# Fitting an antibody to a helix on a GNAT family protein

A tryptophan sits on a helix of this GNAT family protein from Stenotrophomonas indicatrix, offering its broad ring to a binder. Neighboring strands and a proline-rich loop complete the site, and the binder here is an antibody Fv.

Target sequence: MASHSAPSLPPAFQAHLRELVLPDAVAWSNYLSLPGVIEHTSWGDVSAEALQRQIVDHARNTRCRRWAILDSDGQLLGTVGLNDIDIEHHRAELAYDLSPAHQGRGLAIGAARAVIAWAHTALGCVRVQATVLDSNL

Starting antibody: VH: QVQLVQSGAEVKKPGASVKVSCKASGYTSSLDAYNWVRQAPGQGLEWMGNIIPHWGITNYNEKFKNRVTMTRDTSTSTVYMELSSLRSEDTAVYYCARAYLLVIDYWGQGTLVTVSS VL: DIVMTQSPDSLAVSLGERATINCKSSQSLLHSDTGINLLTWYQQKPGQPPKLLIYWADSRASGVPDRFSGSGSGTDFTLTISSLQAEDVAVYYCQNIAQPPRTFGGGTKVEIK

Computed backbone of the complex, before any changes:
Amino acid sequence: MASHSAPSLPPAFQAHLRELVLPDAVAWSNYLSLPGVIEHTSWGDVSAEALQRQIVDHARNTRCRRWAILDSDGQLLGTVGLNDIDIEHHRAELAYDLSPAHQGRGLAIGAARAVIAWAHTALGCVRVQATVLDSNL
Amino acid sequence: QVQLVQSGAEVKKPGASVKVSCKASGYTSSLDAYNWVRQAPGQGLEWMGNIIPHWGITNYNEKFKNRVTMTRDTSTSTVYMELSSLRSEDTAVYYCARAYLLVIDYWGQGTLVTVSS
Amino acid sequence: DIVMTQSPDSLAVSLGERATINCKSSQSLLHSDTGINLLTWYQQKPGQPPKLLIYWADSRASGVPDRFSGSGSGTDFTLTISSLQAEDVAVYYCQNIAQPPRTFGGGTKVEIK
């Protein structure tokens, strides 16, 4: 039984993945704005407004996609995405960020790893770039 | 909570083509891939290929690459498999199967294709 | 192509006893960057499409009873039914999902002794 507003993820996985949507920007901003979370990263403005613009850009840009990682209650655990997708040359950059919250951490890491394996195996992507999640521990 | 509904059974003569449709309903994702798997009577499962509809990427089993085409219509959430130059040994049940992150988690009901003179 | 070899071809097991099915791949199915073994197990009953049982070699799909477990890594994988039930009579298949063609094993028919 799903308690979140997004459609349920397939039952084959413990983690939940769906397209990132505008309402996600608030929860996304909340954890990215926690002290130390984006320290030593290339993230700039992580306000909800800035993240909403990123979500709109991702939805319109055929060279990138980003997914929300959700727990069974619909709480945002992180995001995972593909940047600079070049199908002809079997290239993309995979990046993700995970909430520093302890609960659901294994589930979020598992989902990100599954997308990495999928991107390497299905799309021929090269190296993964990730935002450090544990800087606040 | 995904359902895959395939087109109905077909009887074909050798040398003809068959096009099987598979309509997905319920939750769908840009991570979805649709596999086509066939099973001849009394035999095991044989992977024919897949399509990732969002990017239009196809991967064919080399055994079928000159005879199989997989396409999609994203506006109707439908994928297609067309097999040409049919032979009697192509008689099988053809399954479409949705994969999420490489893992097949939903199967269609199957489409029997019978190839006989 | 990665060749998937299942053994035995058929297996007769008494109700409540353990059933063990082996699957061997000709190449490693371990995705080294993630540590995920890209191998699935399916159950197929007569007249039905296959049903997902185990993914990533050892993870049970939703709704699959605890008596089913998967193990192994790299090239050698095992499906275990700890206490066979009547409804477990089926053919079981492993599948390589590490690279195309995403080949299946030949199947193992499980029957009640």

Antibody residues are labeled heavy or light and numbered sequentially along each chain; all others belong to the target. At the start, heavy Leu31, Trp55, Leu101 and Leu102 surround that tryptophan, Trp118, while the light chain meets the same helix and the stretch around Phe13.

Each design is compared with its parent, the best antibody so far. All structures and binding effects here are computed, and none has been tested in the laboratory.

## 1. Heavy 55 and light 97

Heavy p.Trp55Phe + light p.Ile97Thr is predicted to stabilize the complex. In CDR-H2, the smaller ring of heavy Phe55 gives up Arg65 and Trp67, keeps Ile85 and Trp118, and reaches Leu123, which may be a better nonpolar fit. Light 97 only grazes Thr121 either way, though neither substitution is tested alone. This design becomes the parent.

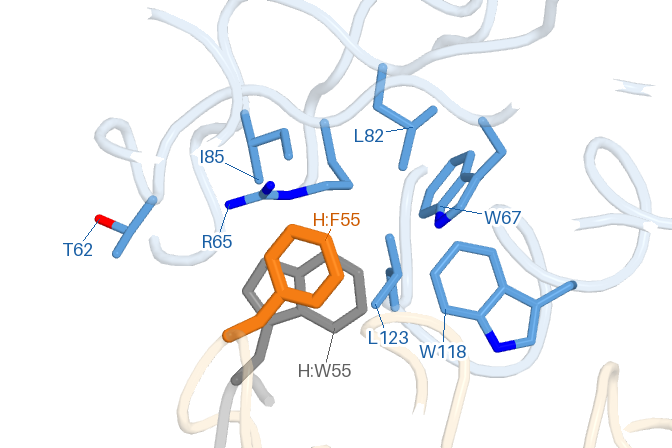
Heavy p.Trp55Phe, with the old side chain gray, the new one orange, and target residues including Ile85, Trp118 and Leu123 blue. Here and below, any dashes link polar atoms that lie close in one sampled model; a bond that most other predictions lack is treated as absent in the text.

## 2. Heavy 101, light 33 and 55

Strong destabilization is predicted for heavy p.Leu101Pro + light p.Asp33Tyr + light p.Tyr55Thr. In the parent, heavy Leu101 of CDR-H3 rests against Ala114, Val115 and Trp118, light Asp33 against His120, and light Tyr55 against Phe13. The variant cannot be placed reliably, so its contacts are unknown. Proline might distort the loop and remove packing at the helix. The parent stays.

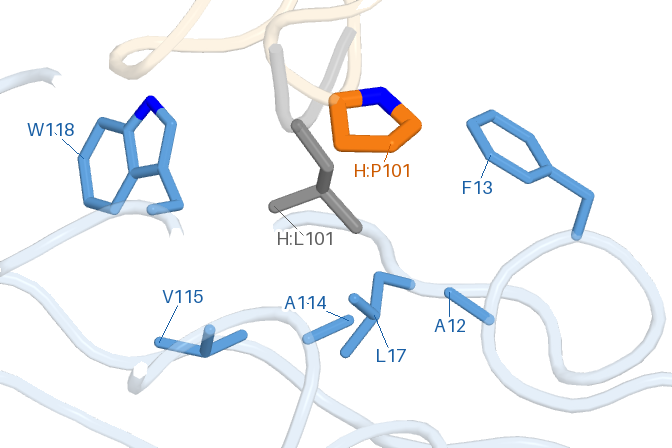
Heavy p.Leu101Pro laid onto the parent's pose, near Ala114, Val115 and Trp118.

## 3. Heavy 52, 54 and 100

Together, heavy p.Ile52Leu + p.His54Phe + p.Tyr100Phe are predicted to stabilize the complex. Heavy Leu52 keeps Ala122 and adds Leu123. Heavy Phe54 trades a hydrogen bond to Arg65 for packing against Thr62 and Arg65. In CDR-H3, heavy Phe100 loses tyrosine's hydrogen bond to the Leu17 backbone but lies against Gln14 and Leu17 as well as Phe13. Broader packing seems to outweigh the lost bonds, and all three substitutions carry forward.

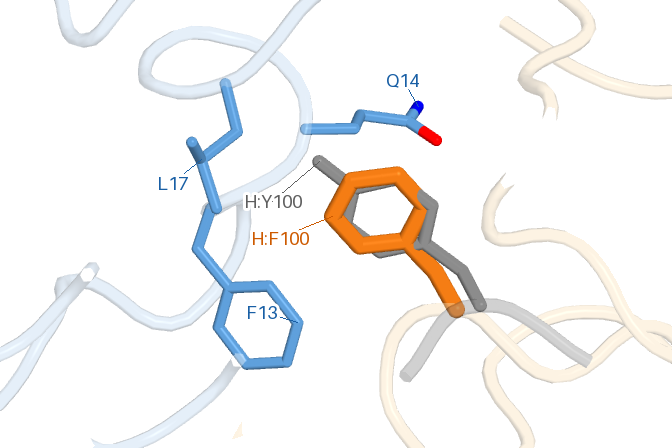
Heavy p.Tyr100Phe beside Phe13, Gln14 and Leu17.

## 4. Heavy 30 and light 36

Heavy p.Ser30Arg + light p.Ile36Phe is predicted to destabilize the complex. In CDR-H1, heavy Ser30 hydrogen-bonds through its side chain to Glu19 and Trp67; arginine keeps only the backbone bond to Glu19 and reaches Ala59. Light Phe36 adds Leu9 and Ala114 to its Arg113 contact, but heavy Phe100 loses Phe13. A short hydroxyl probably suits these target strands better than a long cation. Neither substitution is kept.

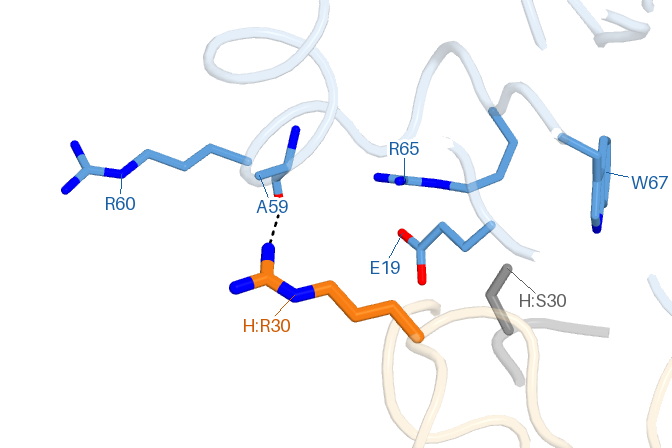
Heavy p.Ser30Arg with Glu19, Ala59 and Trp67.

## 5. Light 33, 101 and 102

The prediction for light p.Asp33Tyr + p.Pro101Arg + p.Arg102Pro is a more stable complex. In CDR-L1, light 33 switches from His120 to Ile116, a plausible partner for an aromatic ring. In CDR-L3, light 102 loses a hydrogen bond to the Thr121 backbone, and light 101 has no lasting contact before or after. Elsewhere, heavy Phe55 gains Ile87 and light Tyr55 gains Leu9 and Pro10, so the benefit may be indirect. This is the new parent.

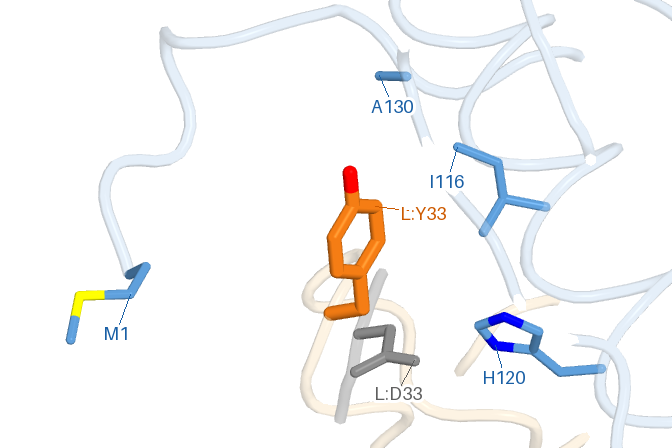
Light p.Asp33Tyr near Ile116 and His120.

## 6. Heavy 27 and 31, light 61

Predicted stability is essentially unchanged by heavy p.Tyr27Gln + heavy p.Leu31Ile + light p.Ala61Met. Heavy Ile31 preserves leucine's packing against Trp67 and Trp118. Heavy Gln27 loses the bond to the Leu17 backbone but bonds to Gln14 through its own backbone, and light Met61 picks up Ala12. Gains and losses may cancel, and the parent is retained.

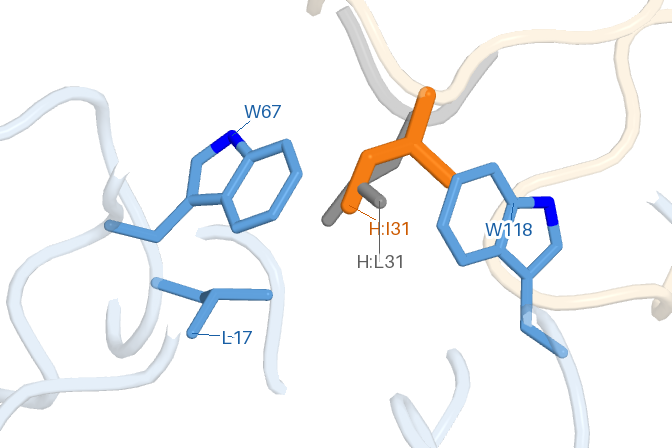
Heavy p.Leu31Ile with Leu17, Trp67 and Trp118.

## 7. Heavy 54 and 100, light 55

Combining heavy p.Phe54Leu + heavy p.Phe100Tyr + light p.Tyr55Trp is predicted to destabilize the complex. Heavy Leu54 still meets Arg65. Heavy Tyr100 recovers its bond to the Leu17 backbone but gives up packing against Phe13, Gln14 and Leu17. Light Trp55, a framework residue, keeps Pro10 and adds Ala12, while losing Pro11 and both packing and hydrogen bonding with Leu9. Either loss could explain the result, and the design is set aside.

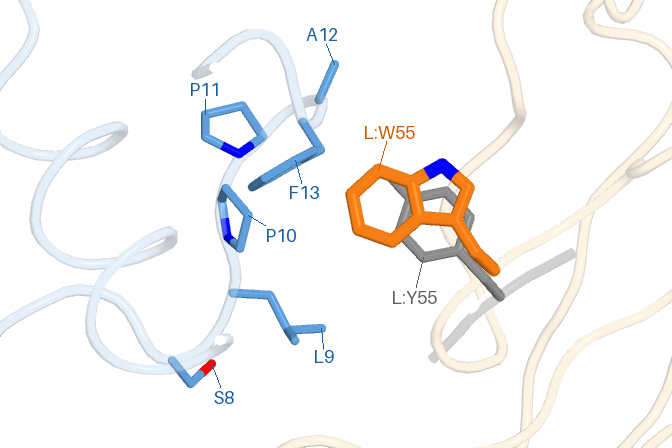
Light p.Tyr55Trp along the target stretch from Ser8 to Phe13.

## 8. Heavy 31, light 31 and 100

The complex is predicted to lose stability with heavy p.Leu31Val + light p.His31Ser + light p.Pro100Gln. Light His31 lies against Ala117 and His120 and hydrogen-bonds to the latter; serine, presumably too short, holds neither. Heavy Val31 keeps Trp67 and Trp118 and adds Arg65, while light 100 remains marginal. The antibody also shifts, and heavy Ser30 loses its bond to Trp67, making blame hard to assign. Nothing carries forward.

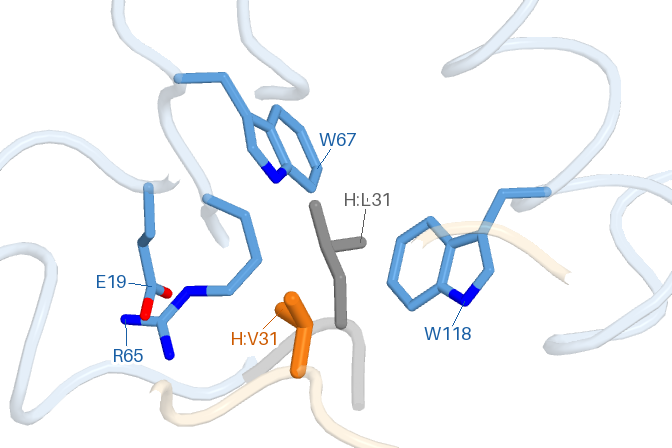
Heavy p.Leu31Val near Arg65, Trp67 and Trp118, with the parent laid onto the new pose.

## 9. Heavy 31, 100 and 106

Heavy p.Leu31His + p.Phe100Leu + p.Tyr106Arg is predicted to destabilize the complex severely. The more polar heavy His31 leaves Trp67 and Trp118 for Glu19, and neighboring heavy Ser30 loses its side-chain hydrogen bonds. Heavy Leu100 retains only Leu17, while heavy 106 loses a faint touch on Gln14. Reduced packing against the target's aromatic rings is a likely cause. The parent stands.

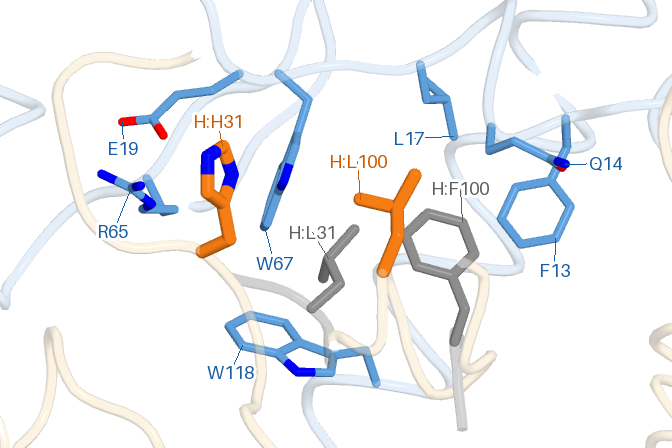
Heavy p.Leu31His + p.Phe100Leu among Phe13, Leu17, Glu19, Trp67 and Trp118.

## 10. Heavy 27 and 101

A large loss of stability is predicted for heavy p.Tyr27Leu + p.Leu101Phe. Heavy Leu27 loses both Gln14 and the bond to the Leu17 backbone. Heavy Phe101 stays on the helix but exchanges Phe13 for Leu17 and Trp67. Heavy Phe100 also loses Phe13, and light Tyr55 stops packing against Leu9 and Pro10. The bulkier ring may unsettle its surroundings, although its effect is not isolated. Both substitutions are dropped.

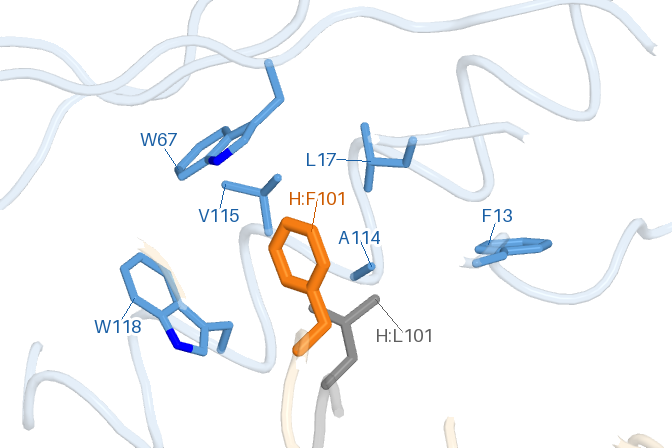
Heavy p.Leu101Phe amid Phe13, Leu17, Trp67 and Trp118.

## 11. Heavy 100, light 36 and 100

Heavy p.Phe100Tyr + light p.Ile36Arg + light p.Pro100Ala is predicted to destabilize the complex greatly. No dependable binding arrangement emerges, so only the parent offers clues. There, light Ile36 sits against Arg113, which could repel another arginine. Heavy Tyr100 would return a hydroxyl to the Phe13 and Leu17 patch, while light Pro100 merely brushes Thr121. The parent is kept.

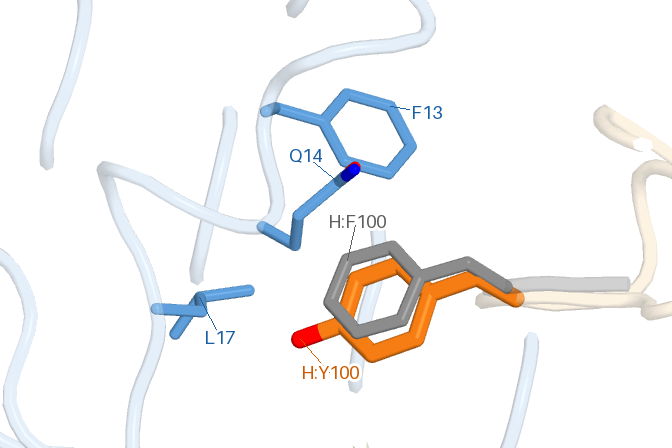
Heavy p.Phe100Tyr laid onto the parent's pose beside Phe13, Gln14 and Leu17.

## 12. Heavy 27 and 29, light 36

With heavy p.Tyr27Thr + heavy p.Ser29Tyr + light p.Ile36Gln, the complex is predicted to be less stable. Heavy Thr27 loses Gln14 and the bond to the Leu17 backbone. Light Gln36 replaces firm packing against Arg113 with glancing contacts, and heavy 29 still only skims Glu19. Nothing appears to offset the losses, so the parent remains.

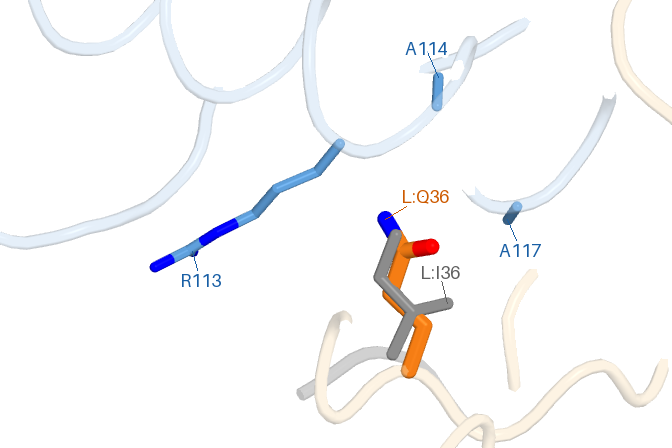
Light p.Ile36Gln facing Arg113, Ala114 and Ala117.

## 13. Heavy 55 and 100

The pair heavy p.Phe55Met + p.Phe100Ser is predicted to destabilize the complex sharply. Heavy Met55 meets Trp67 instead of the hydrophobic cluster of Leu82, Ile87, Trp118 and Leu123. Heavy Ser100 scarcely reaches Phe13 and loses Gln14 and Leu17. A flexible chain and a small polar group seem poor replacements for rings on these surfaces, and neither is adopted.

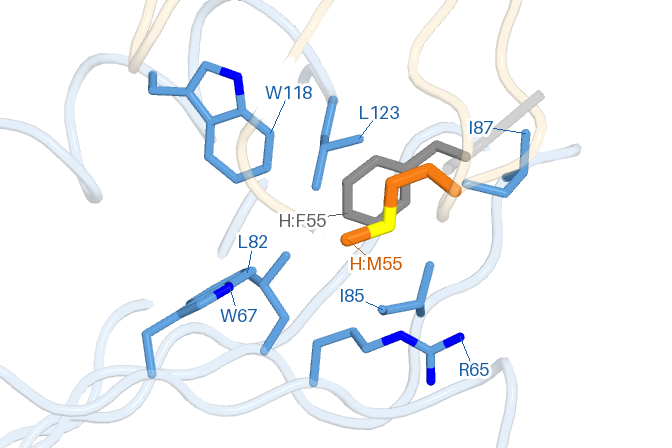
Heavy p.Phe55Met with Trp67, Leu82, Ile87, Trp118 and Leu123.

## 14. Heavy 29 and 102

Destabilization is predicted for heavy p.Ser29Trp + p.Leu102Val. The shorter heavy Val102 keeps Trp118 but loses Thr121, and heavy Trp29, despite its bulk, only grazes Glu19 as serine does. The antibody repositions, and heavy Ser30 loses its side-chain bonds to Glu19 and Trp67, so the cost may extend beyond the substituted sites. The parent is unchanged.

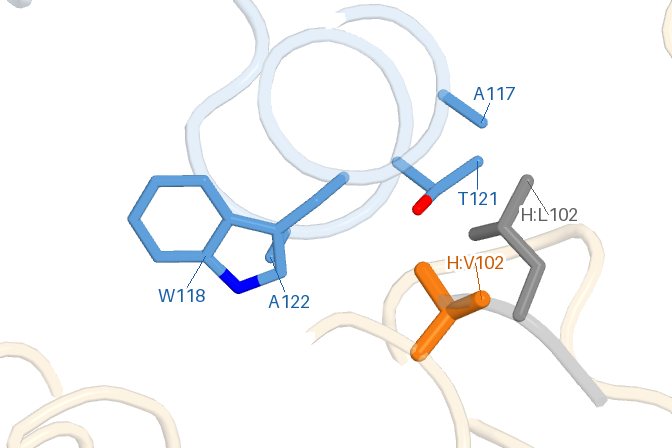
Heavy p.Leu102Val beside Trp118, Thr121 and Ala122.

## 15. Light 33, 59 and 61

Light p.Tyr33Asp + p.Ser59Thr + p.Ala61Glu is predicted to leave stability about the same. Light 33 loses Ile116, while light Thr59 and Glu61 in CDR-L2 make only faint contacts around Leu9 and Pro11. This suggests that light Tyr33 is dispensable and may not account for the gain in design 5. The parent stays in place.

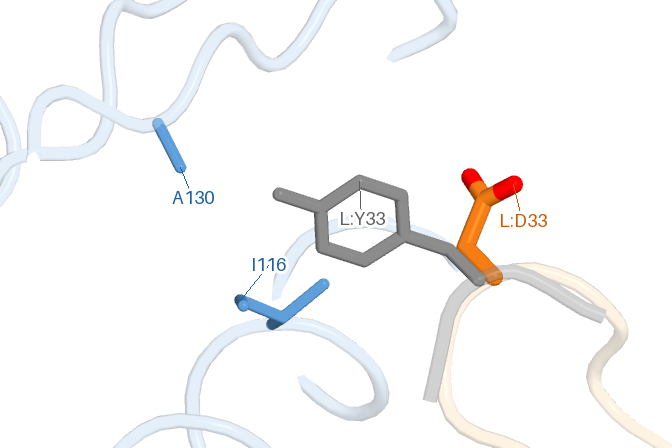
Light p.Tyr33Asp with Ile116 and Ala130.

## 16. Heavy 54 and light 36

Heavy p.Phe54Asp + light p.Ile36Leu is predicted to have little effect on stability. Heavy Asp54 replaces ring packing against Arg65 with a salt bridge and a backbone hydrogen bond, apparently another workable way to engage arginine. Light Leu36 loosens its contact with Arg113, while light Leu38 gains Ala117 and heavy Phe55 trades Leu123 for Arg65. These substitutions are not kept.

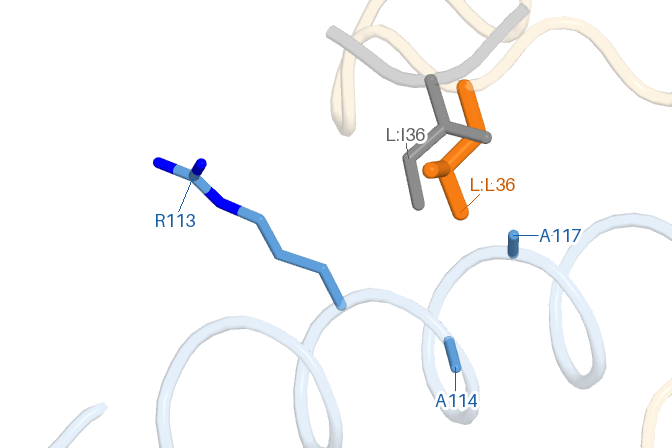
Light p.Ile36Leu near Arg113, Ala114 and Ala117.

## The resulting antibody

Design 5 is the best overall, with a complex predicted to be far more stable than the starting one, although confidence in its modeled interface is only moderate. It carries heavy p.Ile52Leu + p.His54Phe + p.Trp55Phe + p.Tyr100Phe and light p.Asp33Tyr + p.Ile97Thr + p.Pro101Arg + p.Arg102Pro.

Final sequence: VH: QVQLVQSGAEVKKPGASVKVSCKASGYTSSLDAYNWVRQAPGQGLEWMGNILPFFGITNYNEKFKNRVTMTRDTSTSTVYMELSSLRSEDTAVYYCARAFLLVIDYWGQGTLVTVSS VL: DIVMTQSPDSLAVSLGERATINCKSSQSLLHSYTGINLLTWYQQKPGQPPKLLIYWADSRASGVPDRFSGSGSGTDFTLTISSLQAEDVAVYYCQNTAQPRPTFGGGTKVEIK

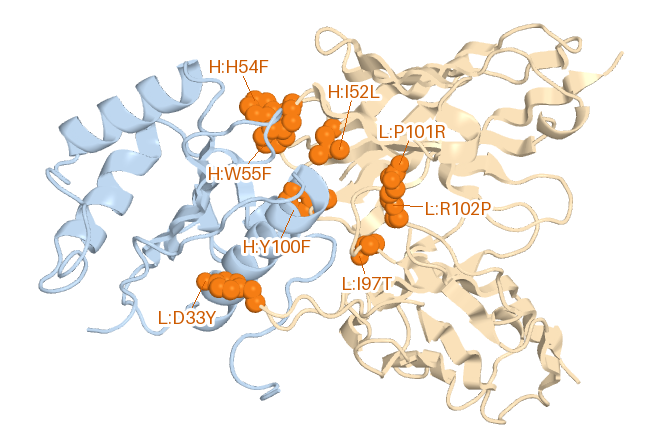
The final complex, with the target pale blue, the antibody pale orange, and side chains that differ from the start as orange spheres.

## What this target wants

Every design combines substitutions, so preferences at single positions are inferences. The predictions favor closely fitted hydrophobic residues around Trp118: leucine or isoleucine at heavy 31, leucines at heavy 101 and 102, and phenylalanine at heavy 55. They also favor phenylalanine at heavy 100, against Phe13, Gln14 and Leu17.

Around this core, the favored side chains supply hydrogen bonds: heavy Ser30 to Glu19 and Trp67, light His31 to His120, and light Tyr55 to the Leu9 backbone. Heavy 27 accepts tyrosine or glutamine, light 36 isoleucine or leucine, and heavy 54 either phenylalanine or aspartate opposite Arg65. Light 33, 59 and 61 appear tolerant.

The predictions argue against giving up the rings at heavy 55 and 100, placing proline or a bulky ring at heavy 101, and shortening heavy 102. They likewise discourage a long cation at heavy 30 and polar or charged side chains at heavy 31 and light 36.